Mutating a nanobody against Paenibacillus pyruvate kinase

The target is pyruvate kinase from Paenibacillus, possibly a single domain of it: MELAVLEGFEGSYAIIEIDGQTRDIERRLVEPKAKEGDVLKWDGAKWMVDPEATSERSDRMKKLMDELWED

The starting nanobody, numbered sequentially along its chain: QVQLQESGGGLVQAGGSLRLSCTASGRTYGIIATGWFRQAPGKEREFVATVSKSGSSTDYADSVKGRFTISRDNAKNTVYLQMNSLKPEDTAVYYCAALALYNLLTLEYKAYWGQGTQVTVSS

Backbone model:
Amino acid sequence: MELAVLEGFEGSYAIIEIDGQTRDIERRLVEPKAKEGDVLKWDGAKWMVDPEATSERSDRMKKLMDELWED
Amino acid sequence: QVQLQESGGGLVQAGGSLRLSCTASGRTYGIIATGWFRQAPGKEREFVATVSKSGSSTDYADSVKGRFTISRDNAKNTVYLQMNSLKPEDTAVYYCAALALYNLLTLEYKAYWGQGTQVTVSS
Repeated sequence: MELAVLEGFEGSYAIIEIDGQTRDIERRLVEPKAKEGDVLKWDGAKWMVDPEATSERSDRMKKLMDELWED
Repeated sequence: QVQLQESGGGLVQAGGSLRLSCTASGRTYGIIATGWFRQAPGKEREFVATVSKSGSSTDYADSVKGRFTISRDNAKNTVYLQMNSLKPEDTAVYYCAALALYNLLTLEYKAYWGQGTQVTVSS
């Protein structure tokens, strides 16, 4: 699995999750536009936002939240 | 992976107020919703209130609407239940529960529960 999820930033570090495990990496190794919840793919030099994977995860998250608040 | 600690329970006279707190620790980024449940002696555990991580979605049991307010302070990883106009029927052990992702990519999740805090409302 070469996909990660961006949790956020702390100072000069980015906190990402790969395969269920959190890692701190240098912030400059993450695409500047990346935001919390984006799915990232390593391109050989940087963690770049994968727009299709990000959109798919966002759609699944929205479905999950809708189900949780379903009355 | 997520630990929840309730506080703020106690003994209060009917008509009074209490504020419960639920502080999360561990892998808290994955929390997607936090809520309160309660269980009175001899009764099933019942839903009280829930709030989404963003704070934008809330829901309440009919029995507490207008009297209880749930809120959150994400900087402190804490969810509050403000309980006003308390009645003897509100007497119960109050449990904090969180739904949290344990895999952020796959969105697999489970519920985590606190140990409970006693609220007793005397007439």

All structures and effects described here come from computation, and none was measured in an experiment.

Step 1. What happens with I32Y in CDR1 and L104E in CDR3? Prediction: the variant comes out far behind the starting design, with no reliable binding pose. Binder I32 originally rests against target M61, L64, M65 and L68, while L104 lies on target V5, E7 and E17. Tyrosine may be too bulky for the first site, and glutamate would bring a negative charge up to two others at the second. The start remains the working design.

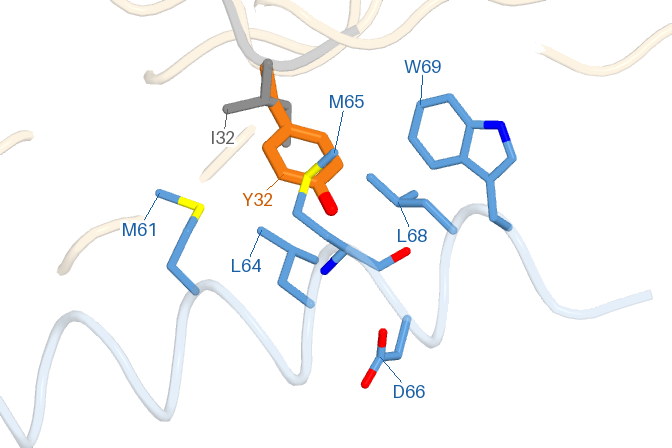
I32Y, overlaid on the earlier design's pose, near target M61, L64, M65 and L68; close-ups show old side chains in gray, new ones in orange and target residues in blue. Only one of the repeated predictions is pictured each time, with dashes for its possible hydrogen bonds; the text goes by what most predictions agree on, which may be fewer bonds.

Step 2. How do three CDR3 mutations, L99S, L101F and Y109R, fare? Prediction: computed binding drops sharply, and the nanobody's placement becomes uncertain. In the working design, L99 leans on target L68 and Y109 on target L64, while L101 only grazes the target helix. Serine and arginine are polar partners for two leucines, which may matter, but there is no dependable pose to check this against.

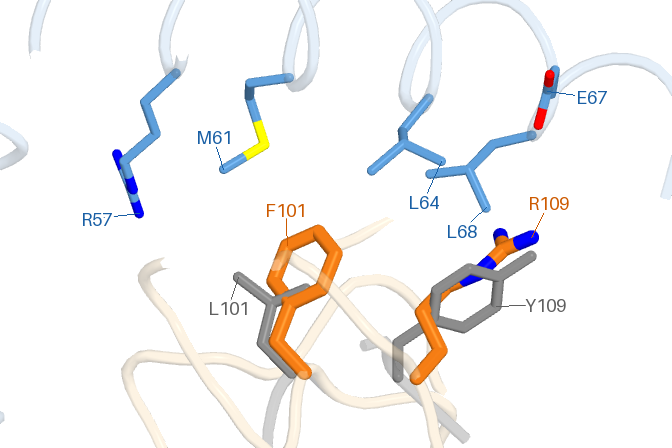
L101F and Y109R with target R57, M61, L64 and L68.

Step 3. What about Y29R in CDR1 with L104T? Prediction: the modelled interaction gets weaker. Binder R29 lies against target E7 as the tyrosine did, without forming a salt bridge. T104 keeps the backbone hydrogen bonds to target E17 and R57 and adds another hydrogen bond to E17, but no longer covers E7. Binder S52 also leaves target W69. The extra polar bond may not repay the lost packing.

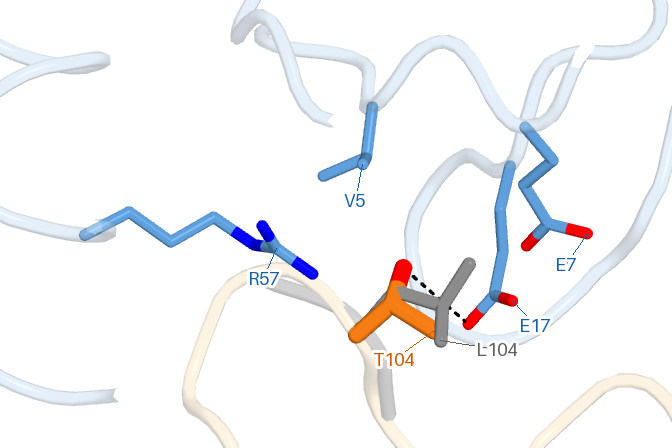
L104T with target V5, E7, E17 and R57.

Step 4. Next, what comes of T58S in CDR2 with N103D and Y109L in CDR3? Prediction: the set strongly destabilizes the complex, and no trustworthy pose emerges. Binder T58 only skims target W69, and N103 skims target E17 and G20, so an aspartate at 103 could be repelled by E17. Y109L also alters the contact with target L64, and the three effects cannot be separated.

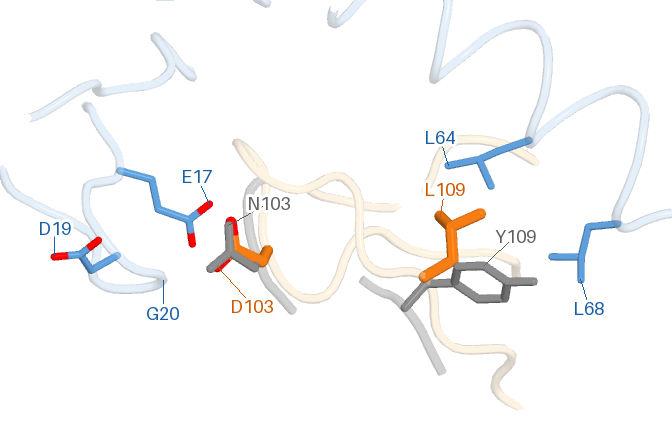
N103D and Y109L with target E17, D19, G20 and L64.

Step 5. What do S56D in CDR2 and L99K and A111T in CDR3 do? Prediction: this variant comes out ahead and becomes the working design. Positions 56 and 111 make no lasting target contact before or after. Where L99 touched target L68, K99 reaches both L68 and W69, plausibly using the long hydrocarbon stem of lysine. The target tryptophan also changes partners: it leaves binder S52 and S57, settles against framework F37 and CDR3 A97, and gains a hydrogen bond with CDR2 T50. This new seat may explain the gain, though no single mutation can be credited.

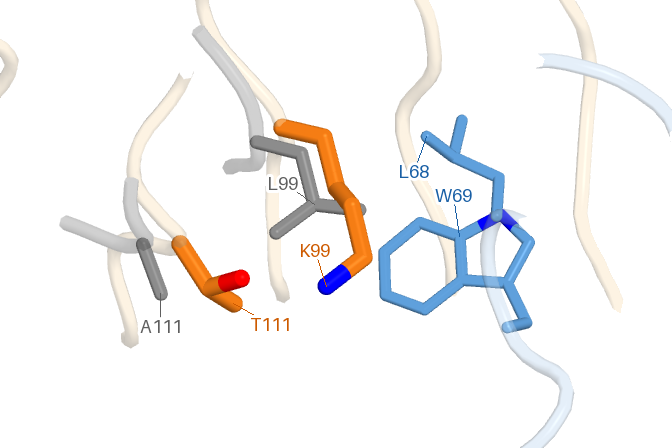
L99K and A111T with target L68 and W69.

Step 6. How does CDR1 respond to Y29M, I32Y and T34G? Prediction: computed binding goes down. Binder M29 still meets target E7, and position 34 stays at the edge of target W69. Y32, however, touches target L64 and E67, giving up the isoleucine's hold on M61, M65 and L68. Binder T50 shifts its hydrogen bond to the W69 backbone, L105 loses its bond to target R60, and L107 leaves target R57. Despite some new CDR2 contacts, the helix seems less well held.

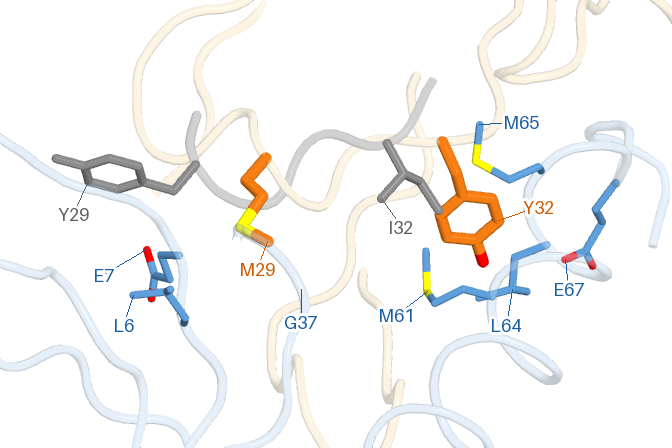
I32Y and Y29M with target E7, M61, L64, M65 and E67.

Step 7. What if CDR3 takes L101F, Y102Q and L104F? Prediction: the modelled interaction gets much weaker. Binder F101 now presses on target M61, Q102 just brushes target E17, and F104 keeps all the leucine's partners. Binder Y29 even picks up target I15. These contacts do not explain the drop, although two larger rings could strain the loop.

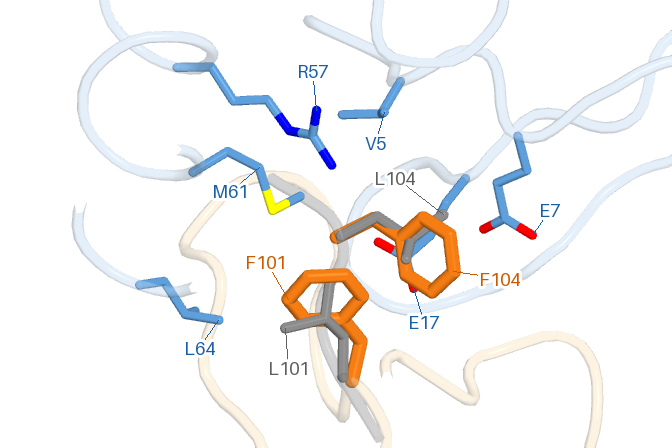
L104F and L101F with target V5, E7, E17, R57 and M61.

Step 8. What does Y102I do alone in CDR3? Prediction: it stabilizes the complex and joins the working design. The tyrosine lay at the fringe of target E17 and G20, and the isoleucine has no regular target contact at all. The gain belongs to this mutation, but the contacts offer no reason for it. A branched side chain might favor a useful loop shape.

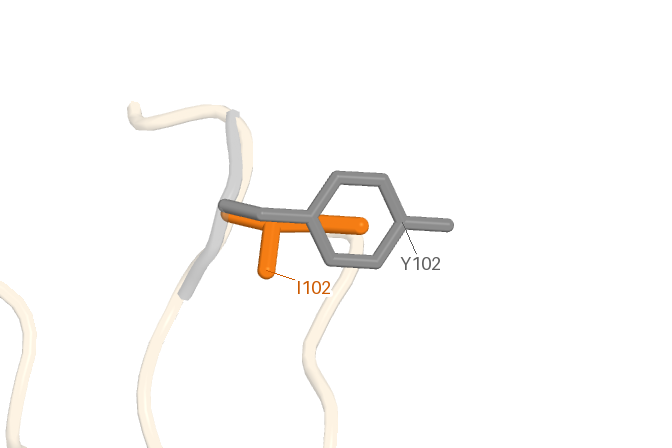
Y102I, with no target residue near enough to be drawn.

Step 9. How do R27Y, Y29A and I32T play out in CDR1? Prediction: the variant falls far behind. Binder R27 loses its salt bridge to target E17. A29 loses both the tyrosine's packing on target E7 and its hydrogen bond to that residue's backbone. T32 touches target M61 and M65, where the isoleucine covered L64, M65 and L68. The loop thus gives up charge pairing and nonpolar contact together, a likely reason for the drop.

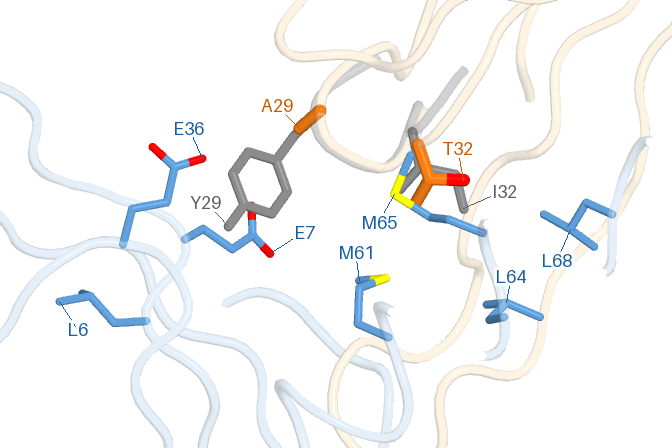
I32T and Y29A with target E7, M61, L64, M65 and L68.

Step 10. What follows from G30R in CDR1 and Y109V in CDR3? Prediction: computed binding goes up, and both mutations are carried forward. Binder G30 had no steady partner, whereas R30 forms salt bridges with target E7 and E17, two acidic strand residues. R27 gives up its own bridge to E17. Binder V109 keeps target L64 but releases L68, and A33 eases away from target W69. The double bridge is the more obvious explanation, though it is not tested alone.

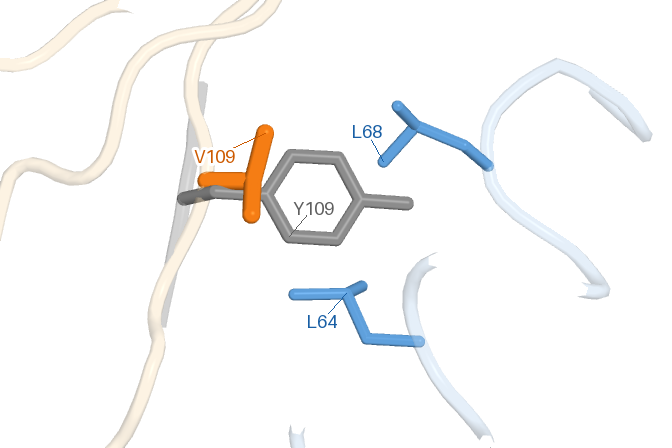
Y109V with target L64 and L68.

Step 11. What is the effect of A33G in CDR1 with L104R and L105M? Prediction: the modelled interaction weakens, so the working design stands. Binder position 33 remains peripheral, and M105 adds target A4 to the leucine's L3, V5 and V39. R104 bridges to target E7 but sits near the positive target R57, and binder R30 loses its own bridge to E7. Hydrogen bonds from binder R27 to target T22 and binder T106 to target R60 also go. The new arginine seems to take over a partner while adding repulsion.

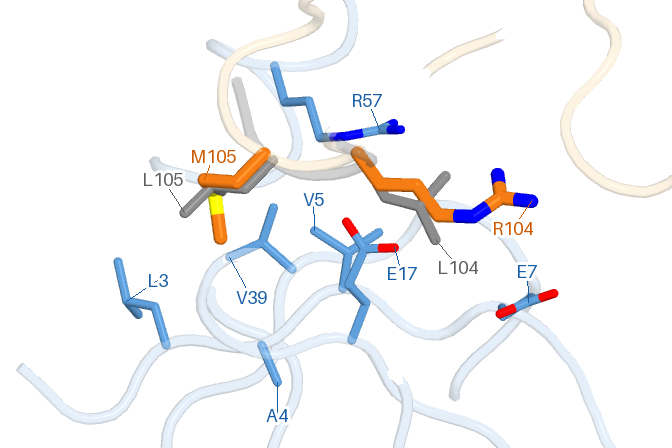
L104R and L105M with target L3, A4, V5, E7, E17, V39 and R57.

Step 12. What does A97Q do at the base of CDR3? Prediction: it destabilizes the complex. The alanine sits against target W69, but the glutamine makes no lasting target contact, and binder K99 loses a hydrogen bond to the backbone of target L68. A small nonpolar side chain probably fits beside the tryptophan better than a longer polar one.

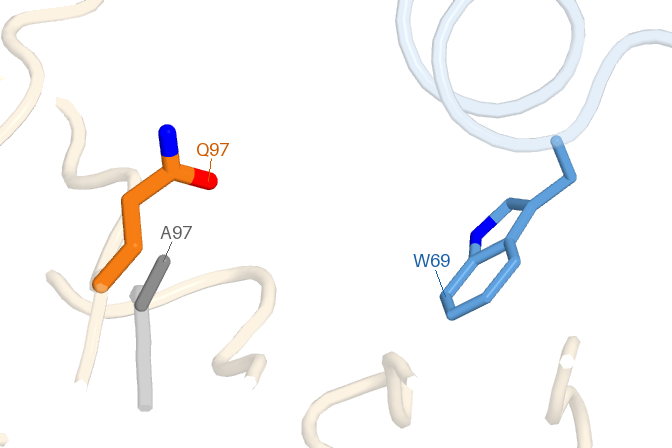
A97Q with target W69.

Step 13. And G35E, at the end of CDR1? Prediction: computed binding falls steeply. Binder G35 hardly touches target W69, yet with glutamate there the tryptophan loses binder F37, A97 and the T50 hydrogen bond, and returns to S52 and S57. This undoes the seating seen in step 5. Glycine's value appears to be the room it leaves.

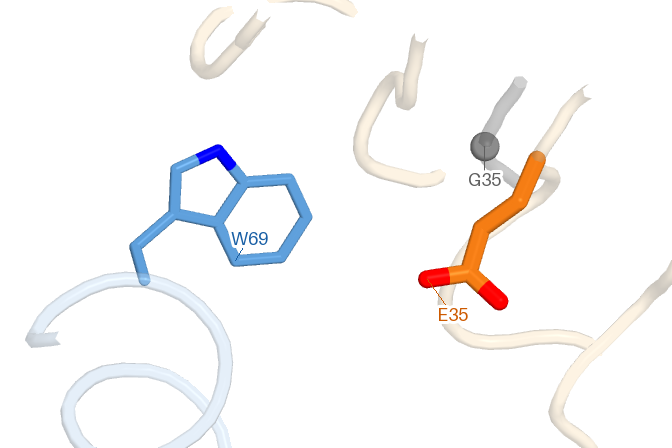
G35E with target W69.

Step 14. How do N103A, L104V and L107I fare in CDR3? Prediction: they come out well behind, by a large margin. Binder V104 and I107 keep the leucines' partners, with I107 still on target R57, R60 and M61, and A103 remains marginal. Binder L105 switches its backbone hydrogen bond from target R60 to E17, R27 loses target T22, and I32 gains target M61. Branching close to the backbone may distort the loop, but such modest shifts do not account well for so large a loss.

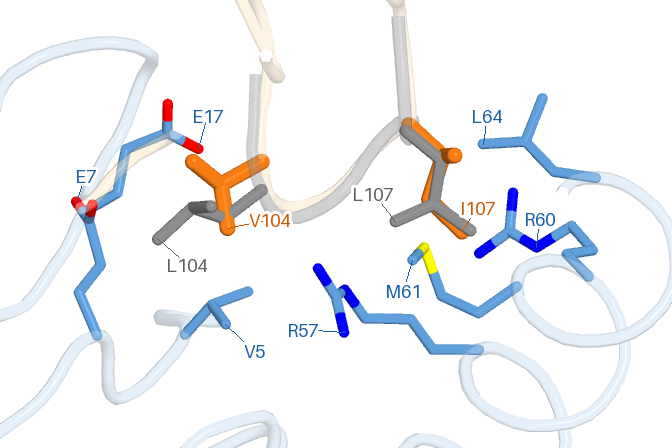
L104V and L107I with target V5, E7, E17, R57, R60 and M61.

Step 15. What happens when Y29S is combined with K53W and S57R in CDR2? Prediction: computed binding is essentially unchanged, and the mutations are not kept. Binder S29 swaps packing on target E7 for a hydrogen bond, and position 53 stays clear of the target. Binder R57, previously a serine without a partner, reaches target M65 and bridges to D66, but also approaches the positive K62. Gains and costs may cancel.

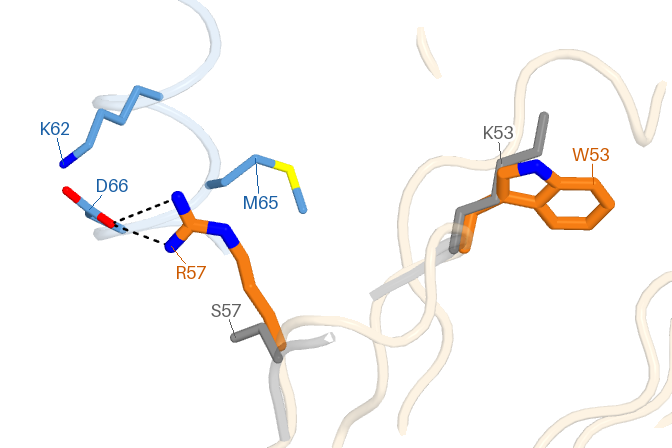
S57R and K53W with target K62, M65 and D66.

Step 16. What do R30K, N103K and V109I bring? Prediction: the modelled interaction gets weaker. Binder K30 keeps the positive charge but holds neither target E7 nor E17, perhaps because lysine lacks arginine's broad, forked tip. K103 only grazes target E17, and I109 stays on target L64. Binder L105 gains a backbone hydrogen bond to E17, while R27 and K99 lose theirs to target T22 and L68.

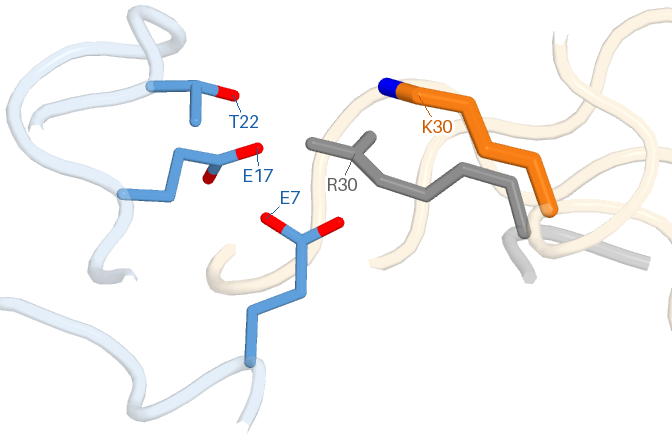
R30K with target E7, E17 and T22.

Step 17. What about G35F with N103K and V109Q? Prediction: the complex is greatly destabilized. Binder K103 again adds little, and Q109 still touches target L64. With F35, target W69 loses binder F37, A97 and the T50 hydrogen bond, and lies against binder S57 and D59 instead. Glutamate at 35 broke the same contacts, which suggests that side-chain bulk is the problem there.

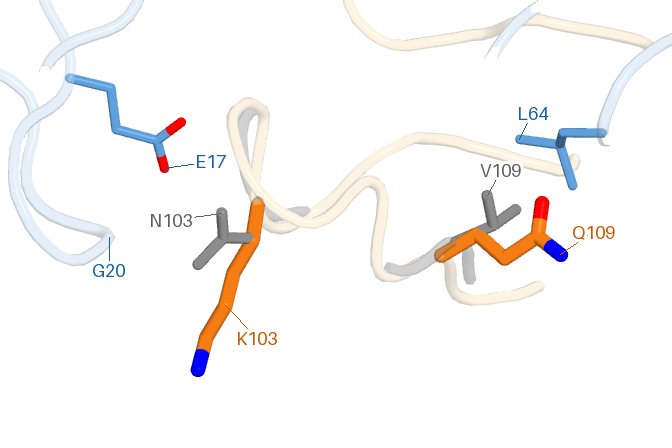
V109Q and N103K with target E17, G20 and L64.

Step 18. How do A33K, L104R and T106E affect the complex? Prediction: computed binding goes far down. Binder K33 gains packing on target M65 and W69 and a hydrogen bond to the E67 backbone. E106 keeps the backbone bond to target R60 without forming a salt bridge. R104 again pairs with target E7 near the like-charged R57, and now loses V5. Binder R27, Y29 and I32 let go of target T22, E7 and L68, respectively, so the new contacts seem to cost established ones.

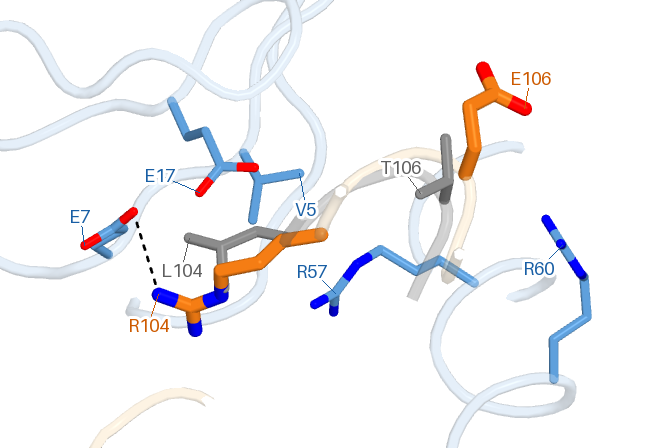
L104R and T106E with target V5, E7, E17, R57 and R60.

The best design is the one from step 10, carrying G30R, S56D, L99K, Y102I, Y109V and A111T. It comes out far ahead of the start in the prediction, with a confidently modelled interface.

Its sequence: QVQLQESGGGLVQAGGSLRLSCTASGRTYRIIATGWFRQAPGKEREFVATVSKSGDSTDYADSVKGRFTISRDNAKNTVYLQMNSLKPEDTAVYYCAAKALINLLTLEVKTYWGQGTQVTVSS

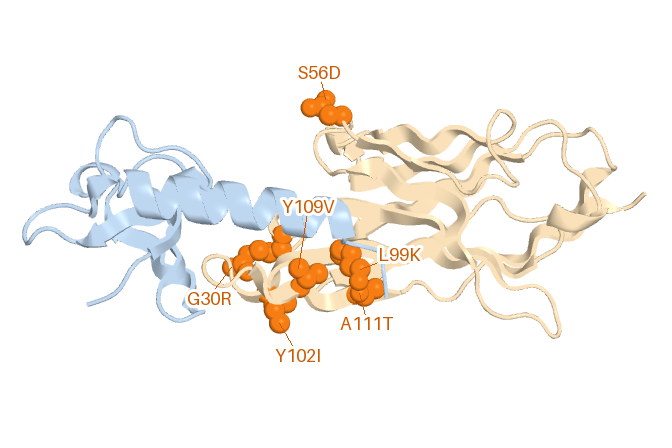
The whole final complex, with the target in pale blue, the binder in pale orange and side chains that differ from the start as orange spheres.

So what does this target want? The predictions favor a roomy seat for target W69, lined by binder F37, T50, A97 and K99, with glycine at 35 and a small side chain at 97. At target E7 and E17, they favor an arginine reaching in from position 30, with Y29 against E7 and R27 bonded to target T22. Along the target helix and neighboring L68, they favor aliphatic side chains: binder I32, L107 and V109. Isoleucine is also preferred to tyrosine at 102, despite making no steady contact.

In CDR3, binder L104 and L105 cover the nonpolar patch around target V5, while backbone hydrogen bonds from positions 104 to 106 hold target E17, R57 and R60. Every variant that replaces L104 or I32 falls behind in the prediction, though always with other mutations present. The predictions argue against filling the space beside W69, trading those aliphatic side chains for rings or polar groups, and adding a salt bridge that displaces another or brings like charges together.